Designing an antibody against the acyl carrier protein AcpXL

An isoleucine sits among greasy side chains on the bacterial acyl carrier protein AcpXL, with a run of acidic residues close by. This mixed surface is the site for an antibody Fv, the paired variable domains of a heavy and a light chain.

The target sequence is: MAQQVEPQVLALLERYNPKKIEVTRETALGDDLNIDSVAAMDVVMEIEDMFEIDVPINQVADLRTVGDLVDLVRRQVEKD

The starting antibody is: VH: EVQLVESGGGLVQPGGSLRLSCAASGFTFSDYAMVWVRQAPGKGLEWVAFIFLDSSNTYYADTMKGRFTISRDNSKNTLYLQMNSLRAEDTAVYYCTRSVSTSMFLDVWGQGTLVTVSS VL: DIQMTQSPSSLSASVGDRVTITCSASSSVGRVYWYQQKPGKSPKPWIYRTSKLQSGVPSRFSGSGSGTDFTLTISSLQPEDFATYYCQHRSSSSLTFGQGTKVEIK

Here is the predicted structure of the unmutated complex.
């Protein structure tokens, strides 16, 4: 289950990738994908629905890269 | 025990101002988003505003924009609502609530504080 | 913004009846939350993520639905279930409550 998290998160992020850059774990959510703090909350809400989880708000503020987001989602899936 | 206690309600004339406070205890206040919800007498629940972990991320219902300001002081575990230019339709019980996640499930509610706007 | 419309606005039923309350969204949503409020009291969290019961909620309650249509069901109504029930959803910049459904015991 945790192994399927990364492909699904990457697929979701394609809606936020109009420039069609190569997305890797090191890709910056803000600087590279233009996902500001408001958009990050929207992304996390979509993830919560996709994986049927709740994501603590205090952990969203620390997200910087795609890898950070994937790791956060894996942790929440494993807790539920 | 997790608690939210509202204060600052009362009778105020139209055009007046009032500041509500909500004292939080029993949890790490700075880890949670906070929300104000109001309920006019005999009516349903109406969202007023929410604030994320610091004061820079605030959101308001359209009818409150420009008149109400949500803020928090994490060092005092206190949430605030500054209400200006009050109108009779602002008469309601104001609830302080805590958000569990980004989806804004409100898992803890205070008892509410009554604001009455009347001449 | 998304509007949440509850039906019915009120209902009266006998102890033991099956009661169903609906919550309809103006466009597709991923989940809803439910609150119970008794007269003179604060709302209580009741059902989260559409179908999960909050701690202490009796097993006669259930939630279901997807897309635009969600339900709260009480399988065998009890006198203590007299309350108003609200559904809720968060969109990007706002929270929206349904108008409430008042459940009265005959």
């Amino acid at each position: 289950m945790a192994q399927q998290v990364e492909p699904q998160v990457l697929a979701l992020l394609e809606r936020y990738n109009p420039k069609k850059i190569e997305v890797t774990r090191e890709t910056a959510l803000g600087d590279d994908l233009n996902i500001d703090s408001v958009a990050a909350m929207d992304v996390v809400m979509e993830i919560e629905d996709m994986f049927e989880i709740d994501v603590p708000i205090n952990q969203v503020a620390d997200l910087r890269t795609v890898g950070d987001l994937v790791d956060l989602v894996r942790r929440q899936v494993e807790k539920d | 025990e997790v608690q939210l206690v509202e204060s600052g309600g009362g009778l105020v004339q139209p055009g007046g101002s009032l500041r509500l406070s909500c004292a939080a205890s029993g949890f790490t206040f700075s880890d949670y988003a906070m929300v104000w919800v109001r309920q006019a007498p005999g009516k349903g629940l109406e969202w007023v505003a929410f604030i994320f972990l610091d004061s820079s991320n605030t959101y308001y219902a359209d009818t409150m924009k420009g008149r109400f300001t949500i803020s928090r002081d994490n060092s005092k575990n206190t949430l605030y609502l500054q209400m200006n230019s009050l109108r009779a339709e602002d008469t309601a019980v104001y609830y302080c609530t805590r958000s569990v996640s980004t989806s804004m499930f409100l898992d803890v509610w205070g008892q509410g504080t009554l604001v009455t706007v009347s001449s | 913004d998304i509007q949440m419309t509850q039906s019915p606005s009120s209902l009266s039923a006998s102890v033991g009846d099956r009661v169903t309350i609906t919550c309809s969204a103006s466009s597709s949503v991923g989940r809803v939350y439910w609150y119970q409020q008794k007269p003179g009291k604060s709302p209580k969290p009741w059902i989260y993520r559409t179908s999960k019961l909050q701690s202490g909620v009796p097993s006669r309650f259930s939630g279901s639905g997807s897309g635009t249509d969600f339900t709260l069901t009480i399988s065998s109504l009890q006198p203590e279930d007299f309350a108003t029930y609200y559904c809720q959803h968060r969109s990007s910049s706002s929270l929206t409550f349904g108008q409430g459904t008042k459940v009265e015991i005959k």

Every structure here is computed, and every effect on binding is judged from those models, with nothing measured. Antibody residues carry H: or L: for their chain, target residues have no prefix, and numbering is sequential along each chain.

The isoleucine is Ile57. At the start, the heavy chain covers it along with Met41 and Val44, while the light chain's arginines reach the acidic Asp49, Asp54 and Asp80. Each variant is built on the template, meaning the best design so far, and compared with it.

The first variant makes H:Val100Phe and H:Ser101Thr in the third heavy-chain loop. The valine only grazes Pro56 and Ile57, and the serine brushes Glu48, Asp54, Val55 and Ile57. The pair is likely an improvement, and it becomes the template. H:Phe100 rests on Pro56 and hydrogen-bonds to Ile57, backbone to backbone, while H:Thr101 settles against Asp54. Aromatic rings stack well on proline, and the loop seems better seated, though the changes share the credit.

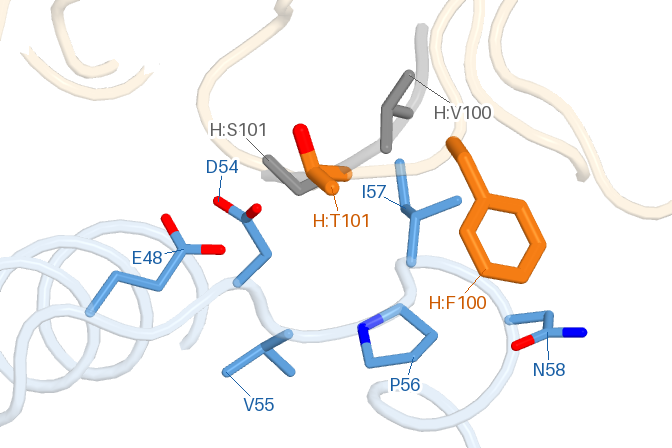
H:Val100Phe and H:Ser101Thr near Asp54, Pro56 and Ile57, with old side chains in gray, new ones in orange and target residues in blue. Throughout, dashed lines are the polar contacts of just the one model drawn; the discussion ignores those that don't recur across predictions.

Next come H:Tyr59Val and L:Arg49Phe. The tyrosine skims Val38, while the arginine lies along Glu52, Ile53 and Asp54, bonds to the Glu52 backbone and forms salt bridges with Asp54 and Asp80. The model expects binding to fall. H:Val59 has no steady contact, and L:Phe49 leans on Ile53 and Asp54 with no charge to offer. Nearby L:Arg31 also loses its bridge to Asp54, though it gains one to Glu48. Poorer charge pairing is a plausible cause.

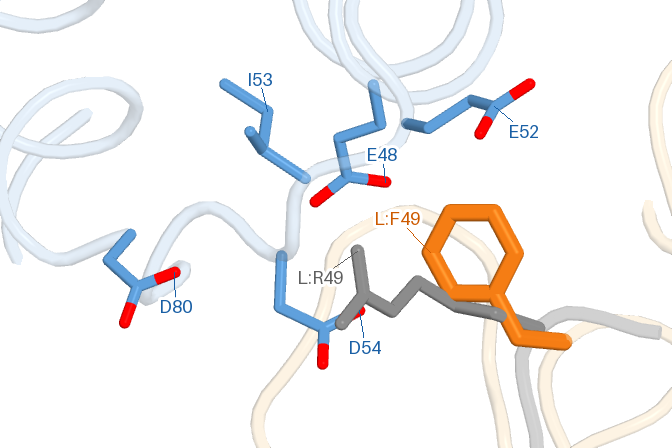
L:Arg49Phe beside Glu52, Ile53, Asp54 and Asp80.

H:Phe100Tyr adds a hydroxyl to the ring on Pro56, and H:Met104Phe replaces a residue with no steady target contact. The model says this leaves the interface about as strong as before, so the template stays. The tyrosine does what the phenylalanine did, and H:Phe104 reaches Ile57, but the added contact brings no clear predicted benefit.

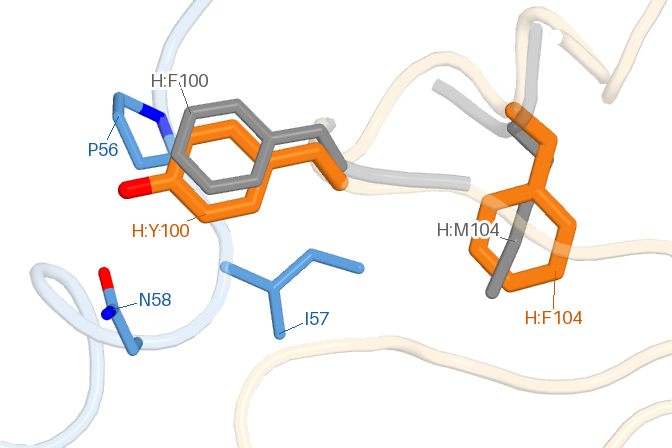
H:Phe100Tyr and H:Met104Phe near Pro56, Ile57 and Asn58.

Another variant combines H:Phe52Tyr, H:Phe100Gln and H:Thr101Asp. The old residues rest on Met41 and Ile57, on Pro56, and on Asp54, respectively. With these installed, the antibody is predicted to be an inferior binder. H:Tyr52 keeps its contacts, but H:Gln100 loses its hold on the target, and H:Asp101 shifts to Pro56. A negative charge placed next to Asp54 may be unsettling the loop.

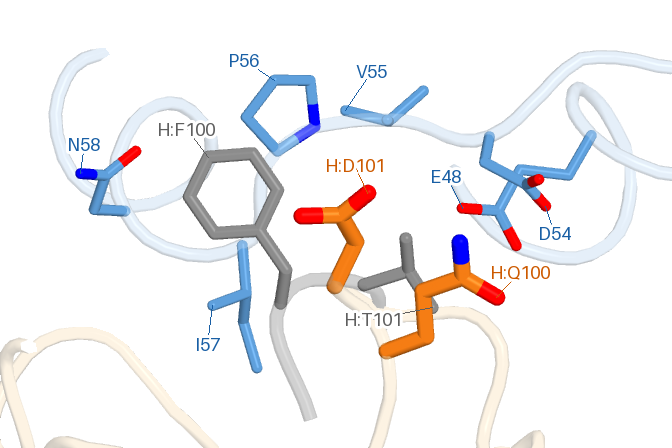
H:Thr101Asp and H:Phe100Gln near Asp54, Pro56 and Ile57.

H:Phe52Glu swaps the ring on Met41 and Ile57 for an acid, and L:Arg49Tyr replaces the arginine bridging Asp54 and Asp80. This is likely a large setback. The glutamate hardly reaches Met41. The tyrosine hydrogen-bonds to the backbone of Glu48, Glu52 and Ile53, but the salt bridges are gone. The variant probably pays for both a charge on the greasy patch and a missing charge at the acidic one.

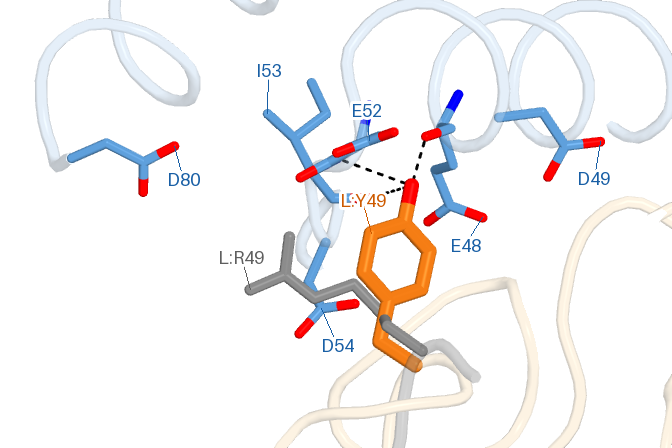
L:Arg49Tyr among Glu48, Glu52, Ile53, Asp54 and Asp80.

Then come H:Phe52Trp, H:Phe100Ala and L:Arg90Trp, replacing side chains that lie against Met41 and Ile57, Pro56, and Met45, in that order. The model expects binding to drop. H:Trp52 extends its reach to Val60 and Ala61, but H:Ala100 keeps only the backbone bond to Ile57, and L:Trp90 just brushes Met45. Wider coverage in one spot apparently fails to offset losses elsewhere.

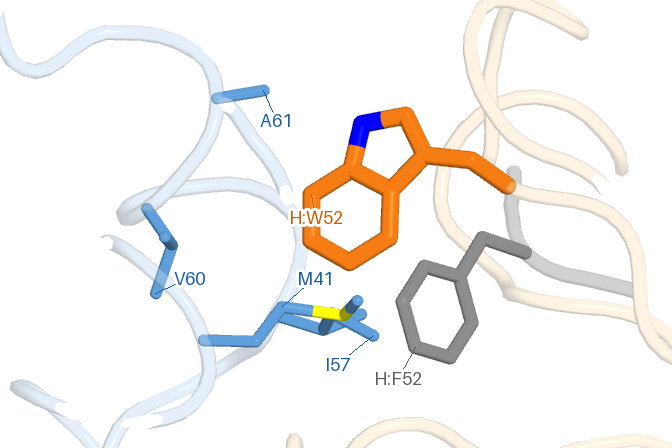
H:Phe52Trp with Met41, Ile57, Val60 and Ala61.

H:Phe52Tyr and H:Phe100Gln return, again replacing the rings on Met41 and Ile57 and on Pro56. Their partner is now L:Ser91Asp, at a serine that grazes Met45. The model says the interface holds roughly its strength, and the template is unchanged. H:Tyr52 keeps its contacts, L:Asp91 stays peripheral, and this time H:Gln100 retains the backbone bond to Ile57. The comparison casts suspicion on H:Thr101Asp in the earlier variant, and suggests that the ring at H:100 is not essential.

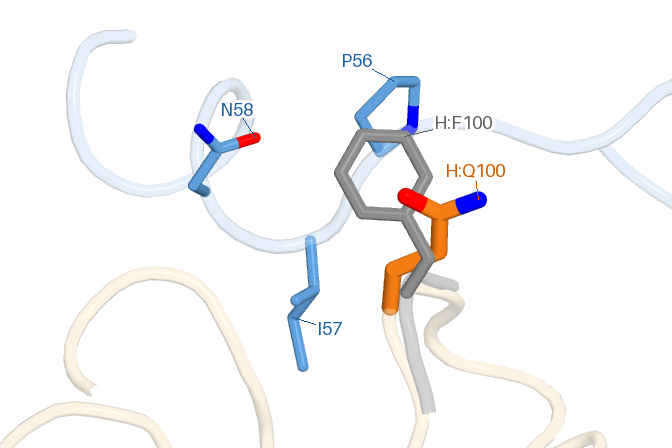
H:Phe100Gln beside Pro56, Ile57 and Asn58.

H:Asp31Ile removes an aspartate that touches and hydrogen-bonds to Asn58, and H:Phe52Ile shrinks the side chain on Met41 and Ile57. With both installed, the antibody is predicted to be a superior binder, and this becomes the template. H:Ile31 lies against Asn58 and H:Ile52 against Ile57. H:Ala33 now meets Ile57 too, while H:Thr102 gives up its hydrogen bond to Glu48 and bonds to the Val55 backbone. The smaller side chain may allow a closer fit, and shedding an acid may suit this acidic target.

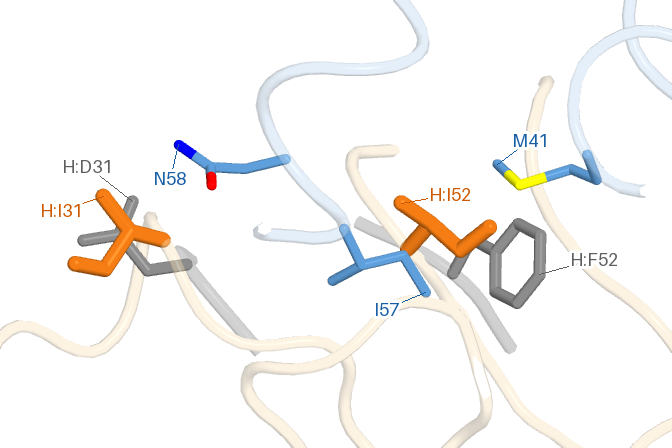
H:Phe52Ile and H:Asp31Ile near Met41, Ile57 and Asn58.

The next variant pairs H:Ser103Glu with L:Arg49Lys. The serine hydrogen-bonds to Glu48, and the arginine holds Asp54, Asp80 and the Glu52 backbone. The pair is likely a setback. H:Glu103 touches Met45 but sits close to Glu48 and Asp49, which should repel it. The lysine keeps only the bridge to Asp54, perhaps because its compact amino group cannot span partners the way arginine's broad tip can.

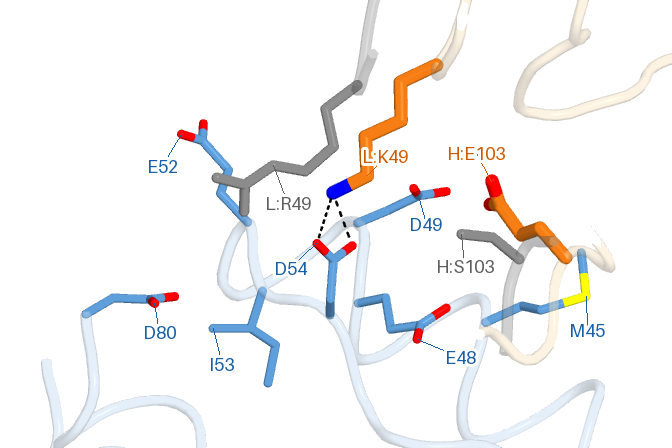
H:Ser103Glu and L:Arg49Lys near Glu48, Asp49, Asp54 and Asp80.

H:Phe100Trp enlarges the ring on Pro56. It comes with L:Arg31His, at an arginine that lies against Glu48, bridges Asp49 and Asp54, and bonds to the backbone of Glu48 and Ile53. The model expects binding to fall sharply. The tryptophan keeps the old contacts and adds Asp54, but the histidine only skims Asp49 and Glu52, and H:Thr102 lets go of Val55. Histidine is shorter than arginine and mostly uncharged, so the lost polar network is the likelier culprit.

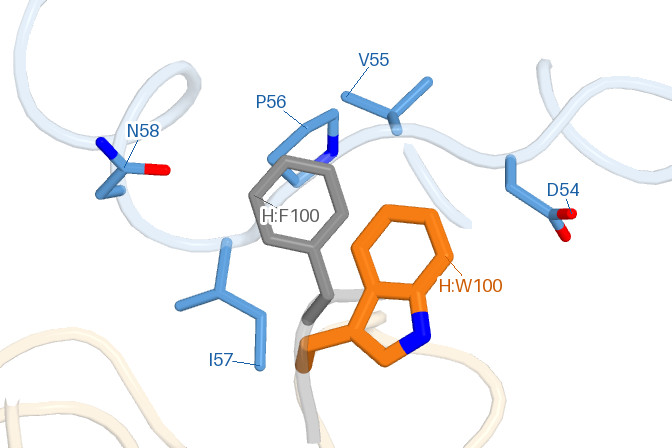
H:Phe100Trp over Asp54, Pro56 and Ile57.

H:Asn57Ile and L:Val29Ile change residues with no steady target contact. Alongside them, H:Thr102Val replaces a threonine that touches Val44 and bonds to the Val55 backbone. The model says these strengthen the interface, and the variant becomes the template. H:Ile57 now covers Ser37, Val38 and Met41. H:Val102 nestles among Met41, Val44, Met45, Val55 and Ile57, keeping the backbone-to-backbone bond to Val55. Valine is shaped like threonine with a methyl in place of the hydroxyl, which should suit so greasy a pocket. L:Ile29 stays out of contact, so the heavy-chain changes probably explain the gain.

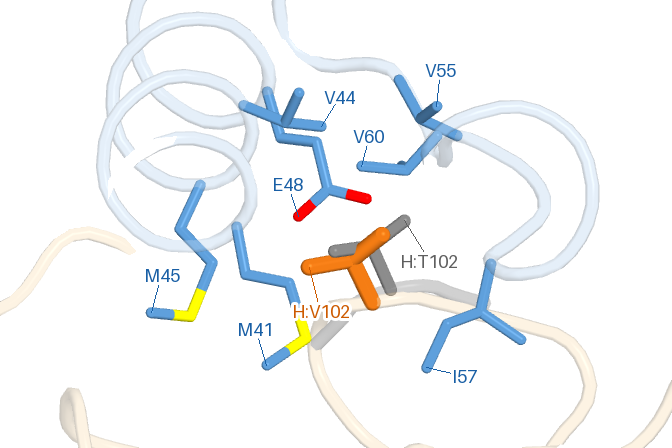
H:Thr102Val among Met41, Val44, Met45, Val55 and Ile57.

H:Ile57Asn reverses the change over Ser37, Val38 and Met41. It is joined by H:Ala33Val, where the alanine lightly touches Ile57, and L:Arg90Met, where the arginine rests on Met45. With these in place, the antibody is predicted to be a poorer binder. H:Val33 presses on Ile57 and L:Met90 stays with Met45, but the asparagine finds no steady partner and H:Val102 slips off Val55. That fits a useful role for H:Ile57, without isolating it.

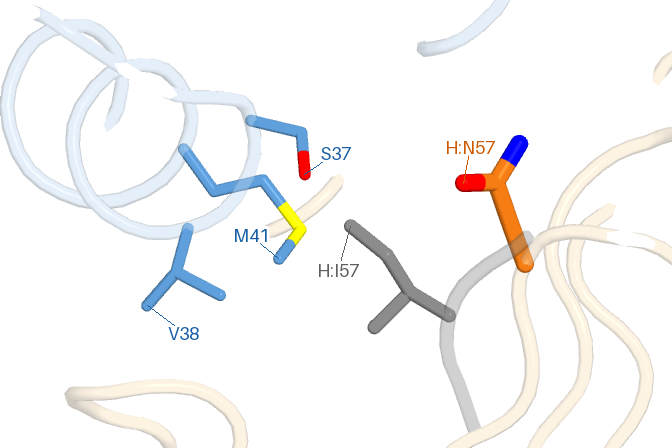
H:Ile57Asn near Ser37, Val38 and Met41.

H:Tyr59Ile replaces a tyrosine that brushes Val38 and Met41, and H:Ser103Tyr replaces the serine bonded to Glu48. This is likely a step backward. H:Ile59 has no steady contact, while H:Tyr103 spreads over Met45, Glu48 and Asp49 and hydrogen-bonds to Asp49. Meanwhile H:Thr101 leaves Asp54 and H:Val102 leaves Val55, so the bulky ring may be prying its own loop away.

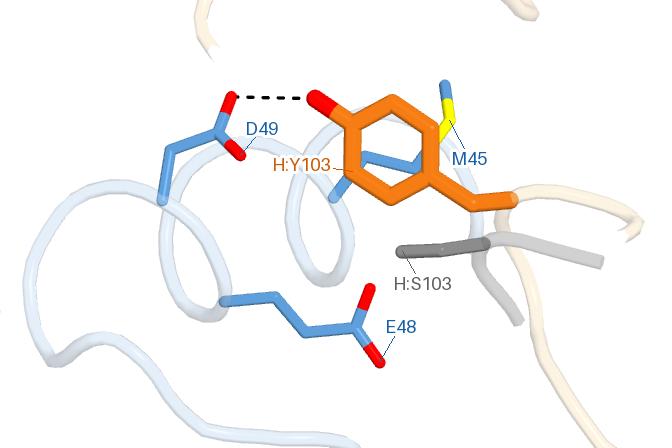
H:Ser103Tyr against Met45, Glu48 and Asp49.

H:Leu53Phe enlarges a side chain lying on Ile57 and Asn58, and L:Tyr48His changes a framework residue that grazes Asp54. The model expects binding to hold about level, so the template stays. The phenylalanine also reaches Ala61, and the histidine hydrogen-bonds to Asp54, while L:Arg49 lies less closely against that aspartate. The small gains and losses may simply cancel.

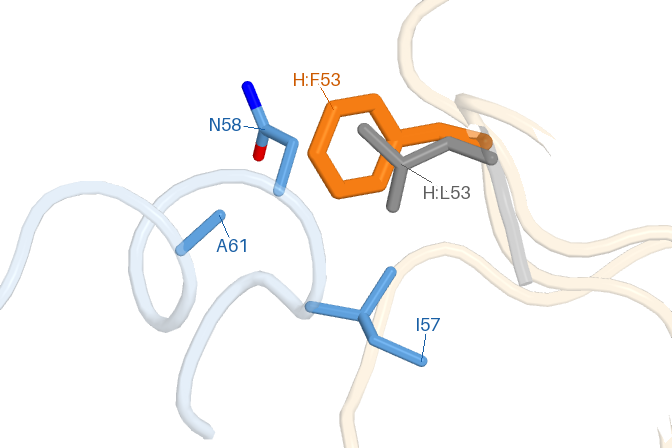
H:Leu53Phe with Ile57, Asn58 and Ala61.

H:Ala33Asn and H:Ser99Ile enlarge two small residues that each lightly touch Ile57. The model says this greatly weakens the interface. It cannot place the antibody on the target with confidence, so there are no contacts to explain the result. Crowding around Ile57 is only a guess.

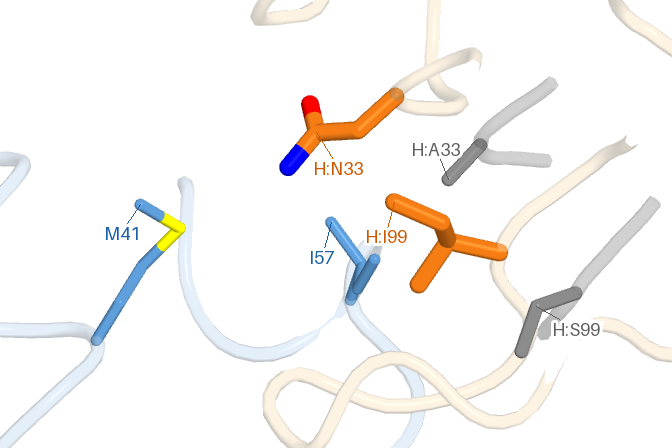
H:Ala33Asn and H:Ser99Ile near Met41 and Ile57.

H:Thr101Leu and L:Arg90Leu replace residues resting on Asp54 and Met45, respectively. With them installed, the antibody is predicted to be a far inferior binder. Each leucine keeps its predecessor's partner, but elsewhere H:Ile31 loses Asn58, H:Ile57 loses Met41 and H:Ser103 loses its bond to Glu48. These scattered losses suggest a shifted fit, though they do not say which change is responsible.

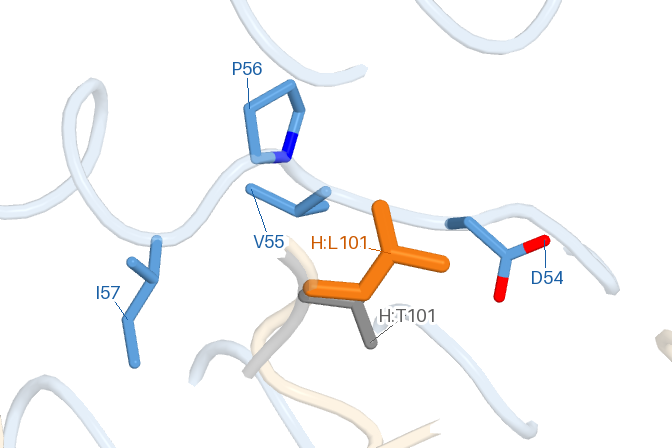
H:Thr101Leu beside Asp54, Val55 and Pro56.

The best design overall carries H:Asp31Ile, H:Phe52Ile, H:Asn57Ile, H:Val100Phe, H:Ser101Thr, H:Thr102Val and L:Val29Ile. It is predicted to bind far better than the start, with a confidently modelled interface.

Its sequence is: VH: EVQLVESGGGLVQPGGSLRLSCAASGFTFSIYAMVWVRQAPGKGLEWVAFIILDSSITYYADTMKGRFTISRDNSKNTLYLQMNSLRAEDTAVYYCTRSFTVSMFLDVWGQGTLVTVSS VL: DIQMTQSPSSLSASVGDRVTITCSASSSIGRVYWYQQKPGKSPKPWIYRTSKLQSGVPSRFSGSGSGTDFTLTISSLQPEDFATYYCQHRSSSSLTFGQGTKVEIK

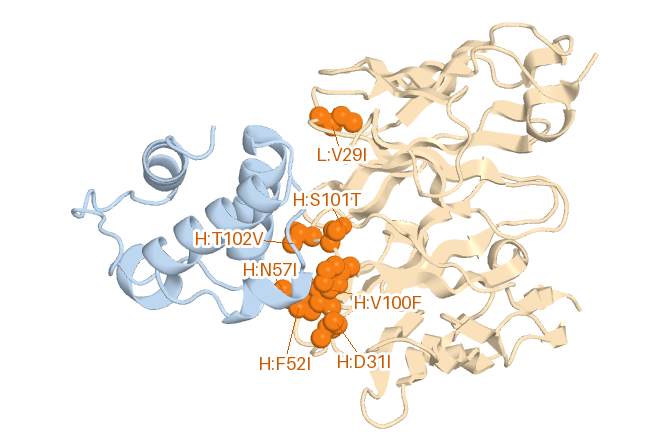
The final complex, with the target in pale blue, the antibody in pale orange and the side chains that differ from the start as orange spheres.

On the greasy part of this target, the predictions favor branched, nonpolar side chains: valine at H:102 between Met41, Val44, Met45, Val55 and Ile57, and isoleucines at H:52 on Met41, H:57 over Val38 and H:31 against Asn58. They favor a third heavy-chain loop that keeps its backbone bonds to Val55 and Ile57, with threonine at H:101 and a small hydrogen-bonding serine at H:103 for Glu48. A ring at H:100 suits Pro56, though that position has some latitude.

On the acidic part, they favor arginines at L:31 and L:49, which can pair with carboxylates and backbone at once. Arginine at L:90, on Met45, also looks worth keeping. Since the changes always come in groups, the cautions are inferences: avoid replacing those arginines, putting acids at H:52, H:101 or H:103, or adding bulk at H:103 or at H:33 and H:99 together.